User: The target is a plasmid stabilization system protein from Bacteria, and the sequence shown may be one domain of it.
Target sequence: MKTIFKKSFAGDLKKRKNDSDFTQRVKEVIQEVEKAENILDITDLKKLTNENIYYRIRTGNFRIGIKIVSVESETAVVFVRALHRKDIYRKFP
The binder is an 80-residue minibinder.
Starting binder sequence: EEEEEFDENDEGFRKVNEGMSDAIRELSNKKKSSSEVEKILKKLIKELKKAVKKSEHKDELFDFMETIVPLLLDMLKENQ

Co-folded model of the target and the binder:
């Protein structure tokens, strides 16, 4: 699937740039999303209760907040946040 | 935050994201030689430089690129 990265996501990565476990886990999620043909094929995906377009992906102690959009009739995954599990529900969507 | 709205509307940010998505897709679809990978990365860097010139938020776009581009390079290396 097509990938889009928000500035907020890049900021979250910058804060943890020296955390190799976080960095490796984020790369693996991005690679899985790129290879996937459908959002439902993503491992450890959960839809947020009130929105059909917002999801979170679990990876270790971290959560990747994403948004599903259509760009030129193609499904795209917008990476919005990459946060510790304790922060994701307060700061995302 | 107003920052989230402007990065979706800023032409520079959109072009950077388009260039990155295209590079990831090109390198993910089939194995490539080191020469082919280098050519794709050089093309991406040229497009990123153009995107910065068009952006009204150049410093923020540079920070974005400095964070995201190393991740892209590492992913591209793993797909060989």
């Amino acid at each position: 699937m097509k990938t889009i990265f928000k500035k907020s996501f890049a900021g979250d990565l910058k804060k943890r740039k020296n955390d190799s476990d976080f960095t490796q886990r984020v790369k693996e999620v991005i690679q899985e999303v790129e290879k996937a043909e459908n959002i439902l094929d993503i491992t450890d995906l959960k839809k947020l209760t009130n929105e059909n377009i917002y999801y979170r992906i679990r990876t270790g102690n971290f959560r990747i907040g994403i948004k599903i959009v259509s760009v030129e009739s193609e499904t795209a995954v917008v990476f919005v946040r990459a946060l510790h599990r304790k922060d994701i529900y307060r700061k995302f969507p | 935050e107003e920052e989230e709205e402007f990065d979706e509307n800023d032409e520079g940010f959109r072009k950077v994201n388009e260039g990155m998505s295209d590079a990831i897709r090109e390198l993910s679809n089939k194995k490539k030689s080191s020469s082919e990978v280098e050519k794709i990365l050089k093309k991406l860097i040229k497009e990123l430089k153009k995107a910065v010139k068009k952006s009204e938020h150049k410093d923020e776009l540079f920070d974005f690129m400095e964070t995201i581009v190393p991740l892209l390079l590492d992913m591209l290396k793993e797909n060989q």
Every structure and every binding effect discussed here is a computer prediction, not a laboratory measurement. Trial 1 edits helix 3 of the binder. Gain, loss or no change from I68M?

Advisor: Gain, and a large one is predicted. In the starting design, the binder's I68 lies against the target's F5, F9 and A10, a nonpolar patch. M68 covers the same residues, so this edit swaps one greasy side chain for a longer, more flexible one. That flexibility may suit the patch, but the contacts don't explain the size of the gain. Elsewhere, the binder's D7 no longer rests on the target's K7, and E8 loses its packing and salt bridge with the target's K6. I68M is carried forward as the running best.

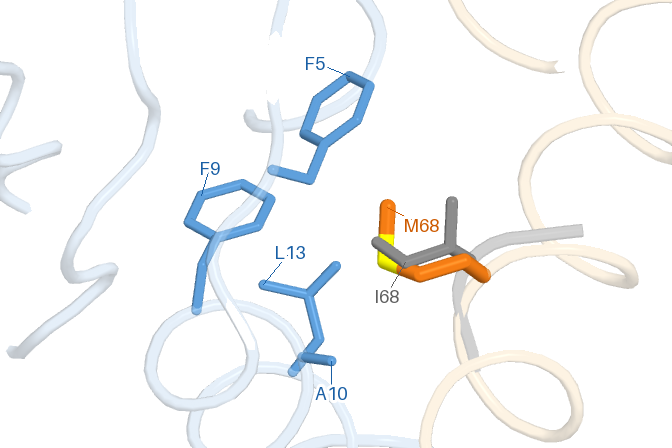
Close-up of I68M, with the old side chain in gray, the new one in orange and the target's F5, F9, A10 and L13 in blue. Only one of the repeated predictions is pictured each time, with dashes for its possible hydrogen bonds; a bond that most other predictions lack is treated as absent in the text.

User: Trial 2 joins two edits in helix 1 with one near the end of helix 3. Can you tell me whether S21T+R25L+E78M improves or worsens binding to the target?

Advisor: It worsens it, by a large predicted margin. Before, the binder's S21 hydrogen-bonds to the backbone of the target's T3, R25 forms salt bridges with the target's E34 and E74, and E78 forms one with the target's K27. Afterwards, T21 only packs against T3, L25 just grazes E34, and M78 lies across the target's Q24, K27 and Q31. Losing charge pairs at both ends is a plausible cost, since leucine and methionine carry no charge. The edits come together, though, so none can be blamed alone. The running best stays as it was.

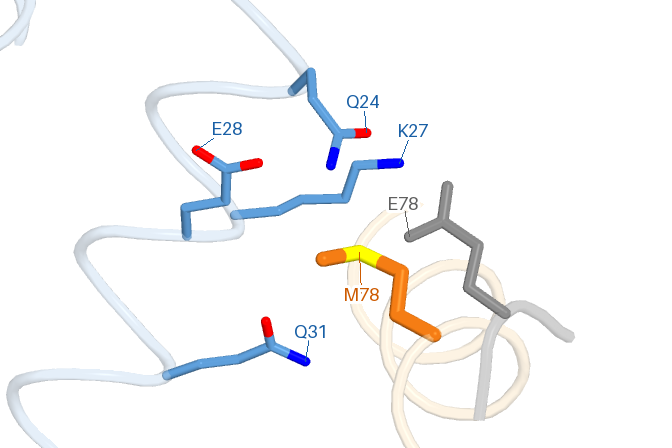
Close-up of E78M, with the target's Q24, K27, E28 and Q31.

User: Trial 3 is a single edit in the middle of helix 1. Say whether M20G raises binding.

Advisor: It doesn't; it lowers it, and the predicted drop is large. The binder's M20 sits against the target's F5. Glycine has no side chain to put there, and G20 makes no lasting contact with the target. The likely reason is that lost nonpolar cover, although glycine can also loosen a helix. The binder's D7 and E8 regain contacts with the target's K7 and K6, which evidently doesn't compensate. S28 also leaves the target's K35, and E60 loses its salt bridge with K7. M20 is kept.

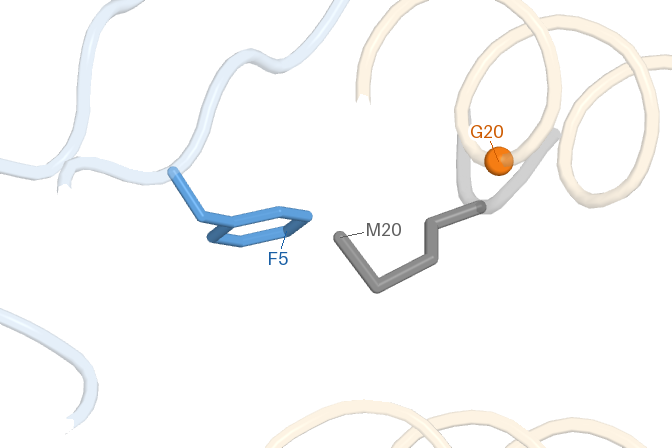
Close-up of M20G, with the target's F5.

User: Trial 4 keeps the charge but changes the side chain in helix 1. Would R25K likely compromise the hold of the binder on the target?

Advisor: Unlikely; the hold probably stays about the same. The binder's R25 packs on the target's E34 and forms salt bridges with E34 and E74. K25 is still positive, but it only brushes E34 and shows neither salt bridge. Since the prediction barely moves, those charge pairs appear to add little here, perhaps because they are exposed to water. The edit isn't carried forward, so R25 remains.

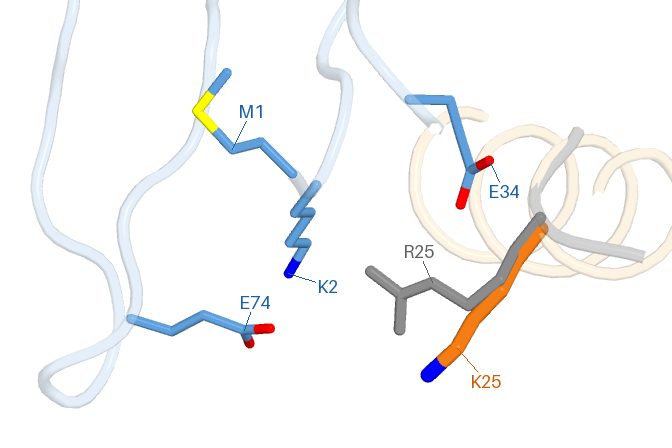
Close-up of R25K, with the target's M1, K2, E34 and E74.

User: Trial 5 returns to the end of helix 3, this time with one edit. Classify the E78H variant as affinity-enhancing, affinity-reducing or neutral toward the target.

Advisor: Affinity-reducing, by the prediction, and plainly so. The binder's E78 forms a salt bridge with the target's K27. H78 only skims K27 and Q24. Histidine is mostly uncharged near neutral pH and never negative, so it can't replace glutamate as a partner for lysine. That is the probable reason for the loss. The running best keeps E78.

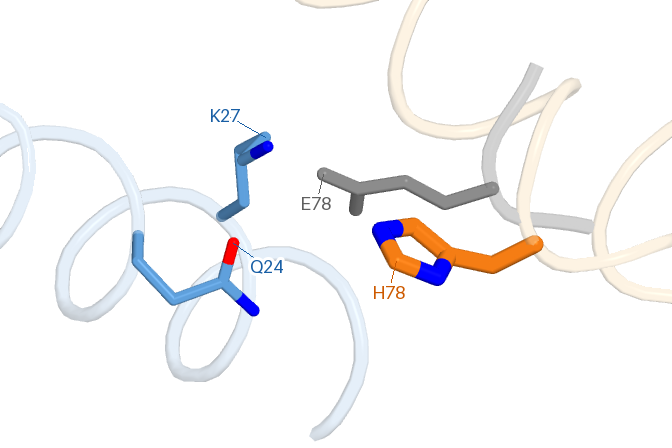
Close-up of E78H, with the target's Q24 and K27.

User: Trial 6 changes a helix 3 residue one turn or less from M68. Is this binder a worse binder after T67I than the running best is?

Advisor: No, it is predicted to bind about the same. The binder's T67 touches the target's A10, L13 and K14, and I67 touches those same residues. Isoleucine is greasier, which should suit A10 and L13, but the unchanged set of neighbours fits a flat result. D7 also gains packing on the target's K7, with no visible benefit. T67 stays for now.

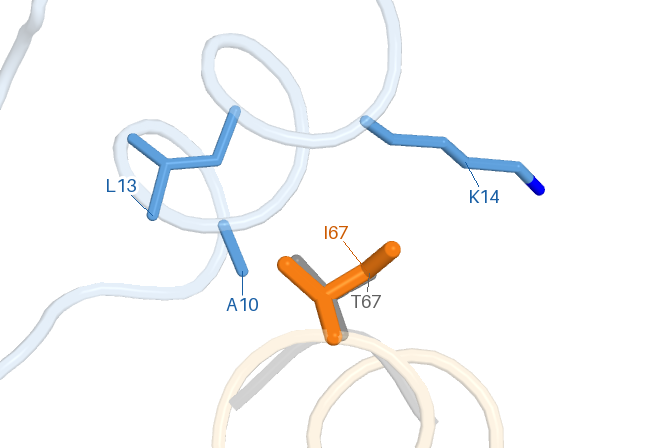
Close-up of T67I, with the target's A10, L13 and K14.

User: Trial 7 combines two edits in the N-terminal loop with one in helix 3. Gain, loss or no change from E2D+E4N+L71F?

Advisor: No clear change is predicted. The binder's E2 has no lasting target contact, and neither does D2. E4 merely grazes the target's K6, whereas N4 packs on it, hydrogen-bonds to it through its own backbone, and reaches the target's S8 with its side chain. L71 rests on the target's K27; F71 spreads over L13, T23, V26, K27 and I30. The binder's E8 also regains its salt bridge with K6.

Against that, M20 leaves the target's F5, I24 leaves I30, and R25 leaves E34. Gains and losses may offset each other, but the bundle can't show how much each edit contributes. None is carried forward.

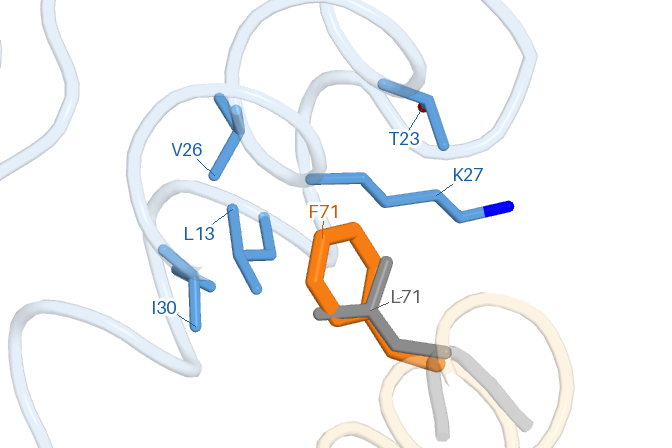
Close-up of L71F, with the target's L13, T23, V26, K27 and I30.

User: Trial 8 edits the start of helix 1. Can you tell me whether F13V improves or worsens binding to the target?

Advisor: It worsens it, with a large predicted loss. The binder's F13 lies over the target's K6 and K7. V13 is smaller, lacks the aromatic ring, and has no steady contact there, which probably explains much of the damage. Other helix 1 contacts go too: M20 with the target's F5, I24 with I30, and S28 with K35. The binder's E5 picks up new hydrogen bonds to the target's K7 and S8, but they don't rescue the prediction. F13 is retained.

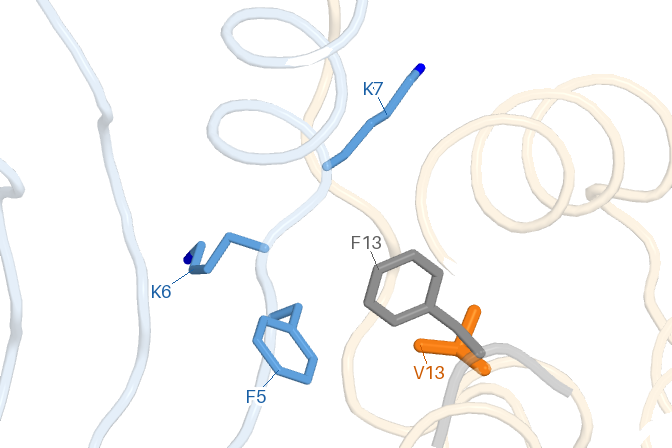
Close-up of F13V, with the target's F5, K6 and K7.

User: Trial 9 changes one loop residue and two in helix 1. Say whether D7A+M20K+S28H raises binding.

Advisor: It doesn't; it lowers it, and by a lot in the prediction. In the running best, the binder's D7 pairs with the target's K6 and hydrogen-bonds to the backbone of K7, M20 covers F5, and S28 rests on E34 and K35. The variant has no reliable predicted placement, so its new contacts can't be read.

Putting a charged lysine where M20 meets nonpolar F5 is a likely problem, in keeping with the loss from M20G. Still, the edits aren't separated, and D7A or S28H could contribute. All are dropped.

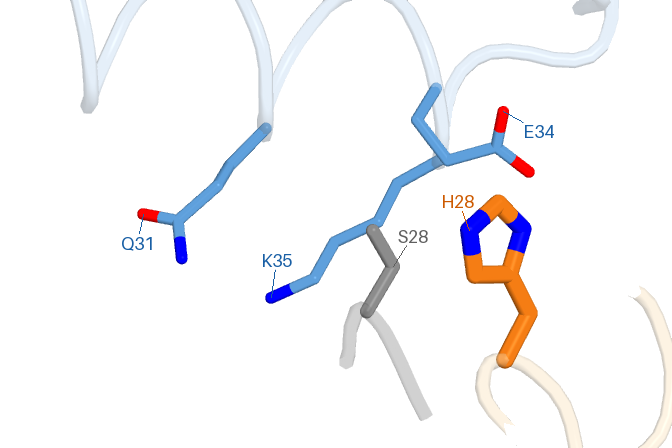
Close-up of S28H laid onto the earlier design's pose, with the target's Q31, E34 and K35.

User: Trial 10 has two loop edits and one in helix 1. Would E3N+D7L+N17D likely compromise the hold of the binder on the target?

Advisor: Yes, likely compromising it severely. The binder's E3 only grazes the target's K7 and S8, and N3 has no steady contact. D7 loses its salt bridge with the target's K6 and its hydrogen bond to the backbone of K7, because L7 settles on nothing. D17 keeps the hydrogen bond to the backbone of the target's F5 and the packing on I4, but not the packing on F5.

Leucine can't make the polar contacts D7 makes, so that swap may contribute. The prediction doesn't isolate it from the others. The running best is unchanged.

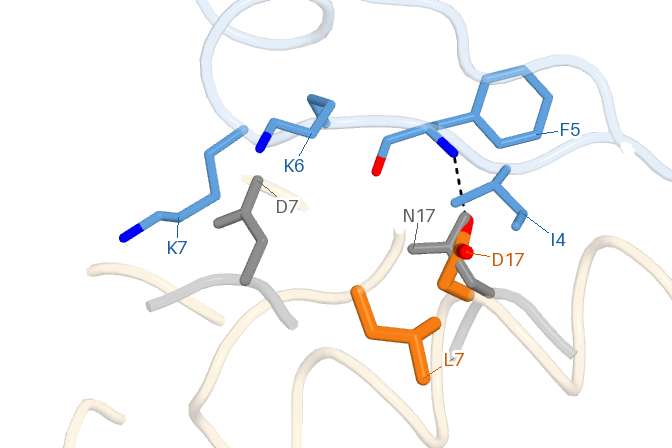
Close-up of N17D and D7L, with the target's I4, F5, K6 and K7.

User: Trial 11 edits two residues in helix 1 and one in helix 3. Classify the I24N+S28V+E78Q variant as affinity-enhancing, affinity-reducing or neutral toward the target.

Advisor: Affinity-reducing, as predicted, by a plain margin. The binder's I24 sits among the target's F5, I30 and E34. N24 gives up the two nonpolar neighbours and hydrogen-bonds to E34 instead. V28 keeps contact with the target's K35 but not E34. Q78 trades the salt bridge with K27 for a hydrogen bond to Q24.

Polar asparagine is a poor match for F5 and I30, and uncharged glutamine can't pair with K27 as glutamate does. Either could contribute, but the shares are unknown. I24, S28 and E78 all remain.

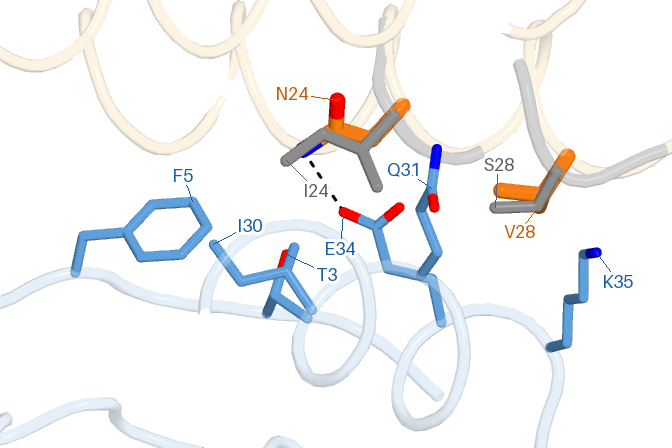
Close-up of I24N and S28V, with the target's T3, F5, I30, Q31, E34 and K35.

User: Trial 12 brings T67I back alongside a loop edit and a helix 1 edit. Is this binder a worse binder after D7S+S21H+T67I than the running best is?

Advisor: No, it is predicted to bind better, by a plain margin. The binder's S7 gives up D7's salt bridge with the target's K6 and rests on K7. H21 loses S21's hydrogen bond to the backbone of T3, but packs on the target's K2 and E34 and hydrogen-bonds to E34. I67 touches the same A10, L13 and K14 as T67. The binder's E8 and D74 gain salt bridges with the target's K6 and K27, while R25 loses those with E34 and E74.

Histidine's larger polar side chain may help by reaching E34. T67I looks neutral alone in trial 6, but here the edits can't be credited separately. All three are carried forward in the new running best.

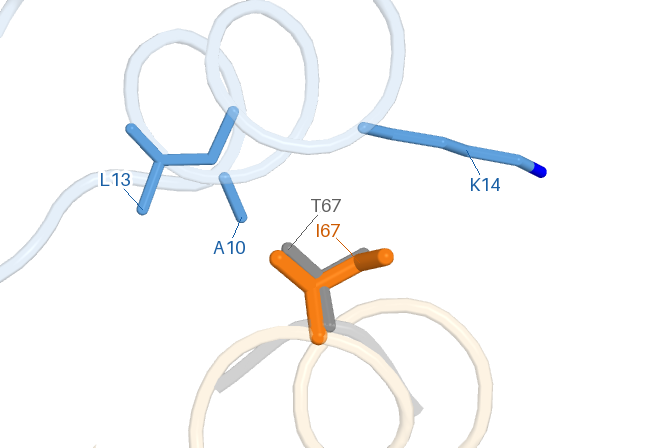
Close-up of T67I, with the target's A10, L13 and K14.

User: Trial 13 edits two residues in helix 1 and one in helix 2. Gain, loss or no change from R14V+E18R+S35K?

Advisor: Loss, and a large one is predicted. None of these binder residues has a steady target contact before or after the edits. The one contact that disappears is the salt bridge between the binder's E8 and the target's K6. That bridge is also absent after the favorable I68M edit, so it is a weak explanation. The edits do change the binder's charge pattern, but the contacts don't reveal why the loss is so large. The running best keeps R14, E18 and S35.

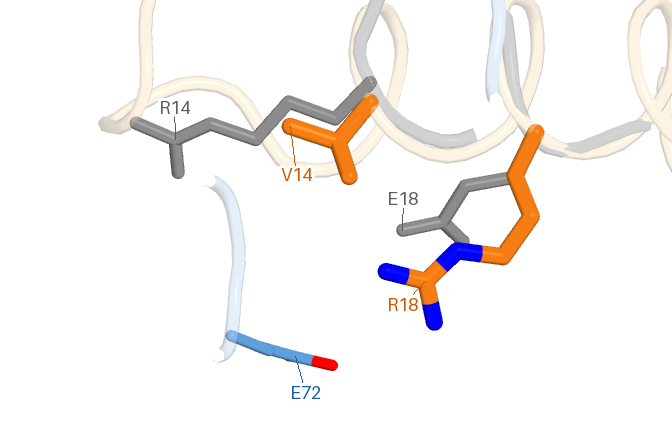
Close-up of E18R and R14V, with the target's E72.

User: Trial 14 combines one helix 1 edit with two in helix 3. Can you tell me whether R25K+E60D+L71F improves or worsens binding to the target?

Advisor: It worsens it, again by a large predicted margin. K25 brushes the target's E34 much as R25 does, and D60 keeps E60's salt bridge with the target's K7. F71 spreads from K27 onto L13, T23, V26 and I30. Nearby, M68 gains L13 while I67 loses it, and I24 loses I30.

The bulky ring at position 71 may disturb its neighbours, but the contacts don't account for the full drop, and the edits aren't separated. None is adopted.

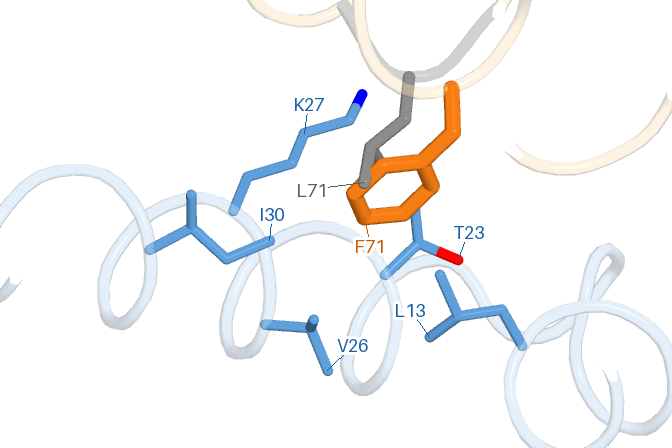
Close-up of L71F, with the target's L13, T23, V26, K27 and I30.

User: Trial 15 takes the helix 3 edit by itself. Say whether L71F raises binding.

Advisor: It doesn't; it lowers it, plainly, in the prediction. The binder's L71 rests on the target's K27, and F71 again reaches L13, T23, V26, K27 and I30. M68 picks up L13 as I67 lets it go.

More contact does not mean a better predicted fit here. The larger aromatic side chain may crowd this part of the interface, though the contacts alone don't prove it. In trial 7, the same edit sits in a neutral bundle on an earlier background, so its cost may depend on its surroundings. L71 stays.

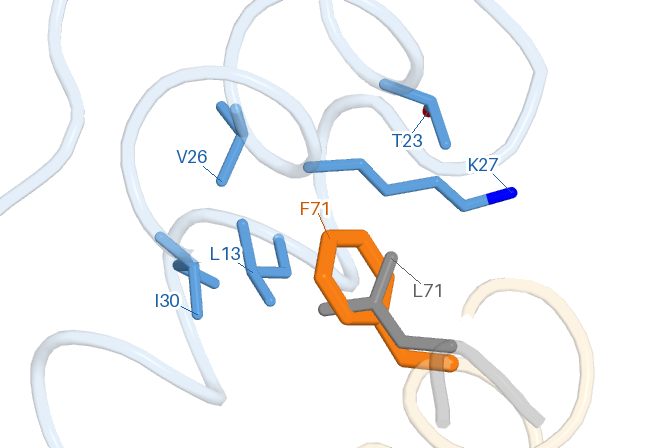
Close-up of L71F as a single edit, with the target's L13, T23, V26, K27 and I30.

User: Trial 16 is a small change near the N-terminus. Would E2D likely compromise the hold of the binder on the target?

Advisor: Unlikely; the hold probably stays about the same. The binder's E2 has no steady target contact, and D2 has none either. The edit shortens the side chain but keeps its negative charge, which fits the flat prediction. The running best keeps E2.

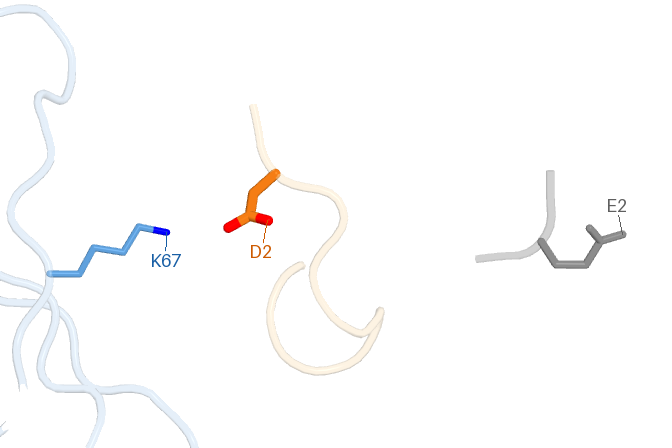
Close-up of E2D, with the old binder laid onto the new pose and the target's K67 shown.

User: Trial 17 edits the residue next to the C-terminus. Classify the N79M variant as affinity-enhancing, affinity-reducing or neutral toward the target.

Advisor: Affinity-reducing, with a large predicted effect. The binder's N79 has no steady target contact, while M79 packs on the target's Q31. Meanwhile, I24 loses its packing on F5 and I30, and D74 loses its salt bridge with K27. A greasy side chain against polar Q31 is probably a poor exchange for those contacts. N79 is kept.

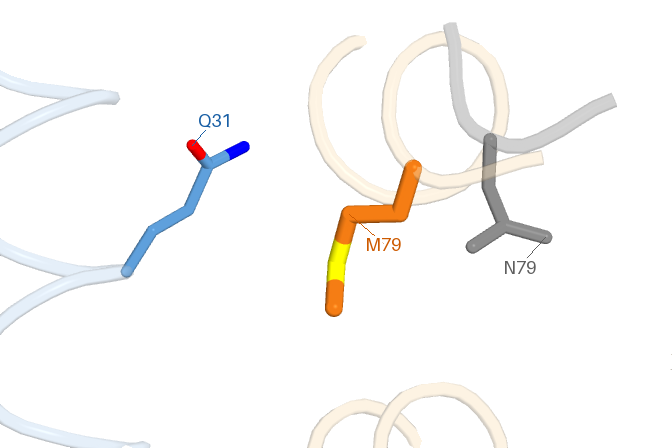
Close-up of N79M, with the target's Q31.

User: Trial 18 puts that edit together with L71F and one in helix 2. Is this binder a worse binder after E36K+L71F+N79M than the running best is?

Advisor: Yes, it is predicted to bind plainly worse. The binder's E36 and K36 both lack steady target contact. F71 spreads over the target's L13, T23, V26, K27 and I30, and M79 packs on Q31. M68 gains L13 and L72 gains F5, but I24 loses I30, I67 loses L13, and D74 loses its salt bridge with K27.

L71F and N79M are each unfavorable alone on this same background, so the loss is consistent with both. The effect of E36K remains unknown. The running best doesn't change.

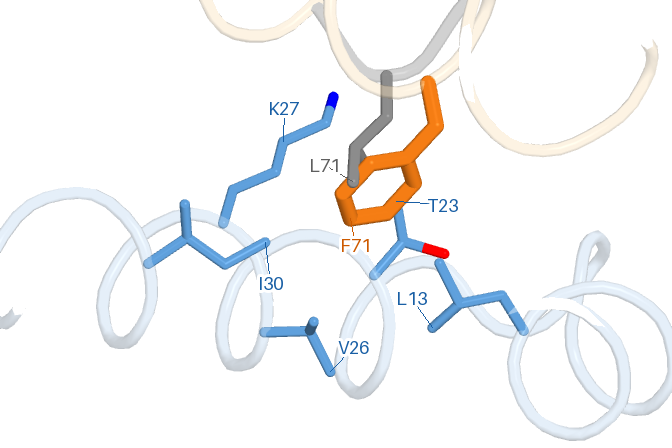
Close-up of L71F, with the target's L13, T23, V26, K27 and I30.

User: Trial 19 edits helix 1, where N17 meets the target's backbone. Gain, loss or no change from N17V?

Advisor: Loss, and the predicted drop is large. The binder's N17 packs on the target's I4, and its side chain hydrogen-bonds to the backbone of F5. Valine's side chain can't form a hydrogen bond, which is the likely reason. The variant also has no dependable predicted placement, so its contacts can't be compared. N17 remains.

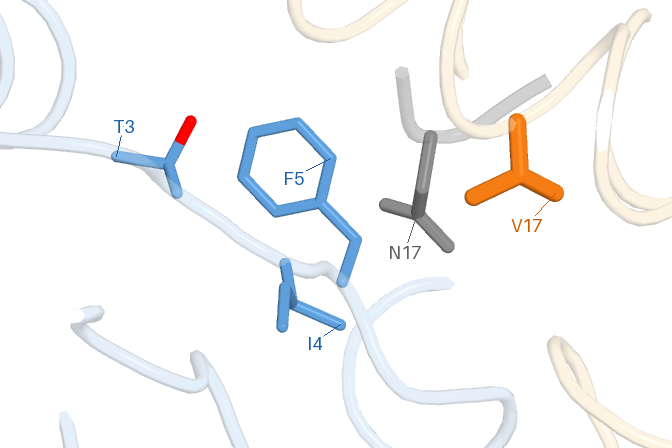
Close-up of N17V, with the target's T3, I4 and F5.

User: Which design is the overall best, and how does it compare with the start?

Advisor: The best is the design from trial 12, which carries I68M, D7S, S21H and T67I. It is predicted to bind far better than the starting design.
Final binder sequence: EEEEEFSENDEGFRKVNEGMHDAIRELSNKKKSSSEVEKILKKLIKELKKAVKKSEHKDELFDFMEIMVPLLLDMLKENQ

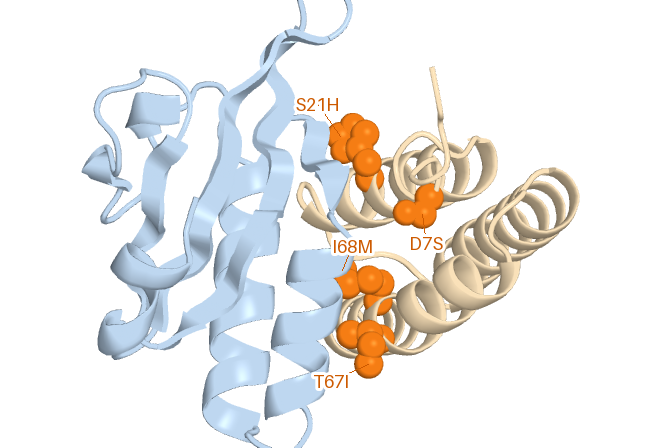
The whole final complex, with the target in pale blue, the binder in pale orange and the side chains that differ from the start as orange spheres.

User: So what does this target want from a binder?

Advisor: The predictions favor nonpolar side chains over the target's F5, F9, A10 and L13. On the binder, M68 is the best-supported choice, and M20 should not be cut back to glycine. I67 is acceptable but shows no benefit alone. F64 and I24 also cover this region; F64 is untested, and I24N appears only in an unfavorable bundle. F13 needs its large aromatic side chain beside the target's K7, since valine is much worse.

The target's lysines favor negative partners. E78 facing K27 is the clearest case: histidine is worse alone, and methionine and glutamine appear only in losing bundles. E60 and D74 also pair with K7 and K27, but their separate worth is unproven. The salt bridge from E8 to K6 comes and goes without tracking the outcome.

At position 17, the predictions favor asparagine, which can hydrogen-bond to the backbone of the target's F5; valine is far worse. H21 can reach E34, and S7 is tolerated, but their benefits are known only in combination. Arginine and lysine look equivalent at position 25 when tested alone.

Avoid phenylalanine at 71 and methionine at 79 on the final background, even though both add contacts. Be careful away from the interface too: R14V+E18R+S35K is far worse for reasons the contacts don't show. The broad lesson is to match greasy with greasy and negative with lysine, and not to treat extra contact as proof of a better binder.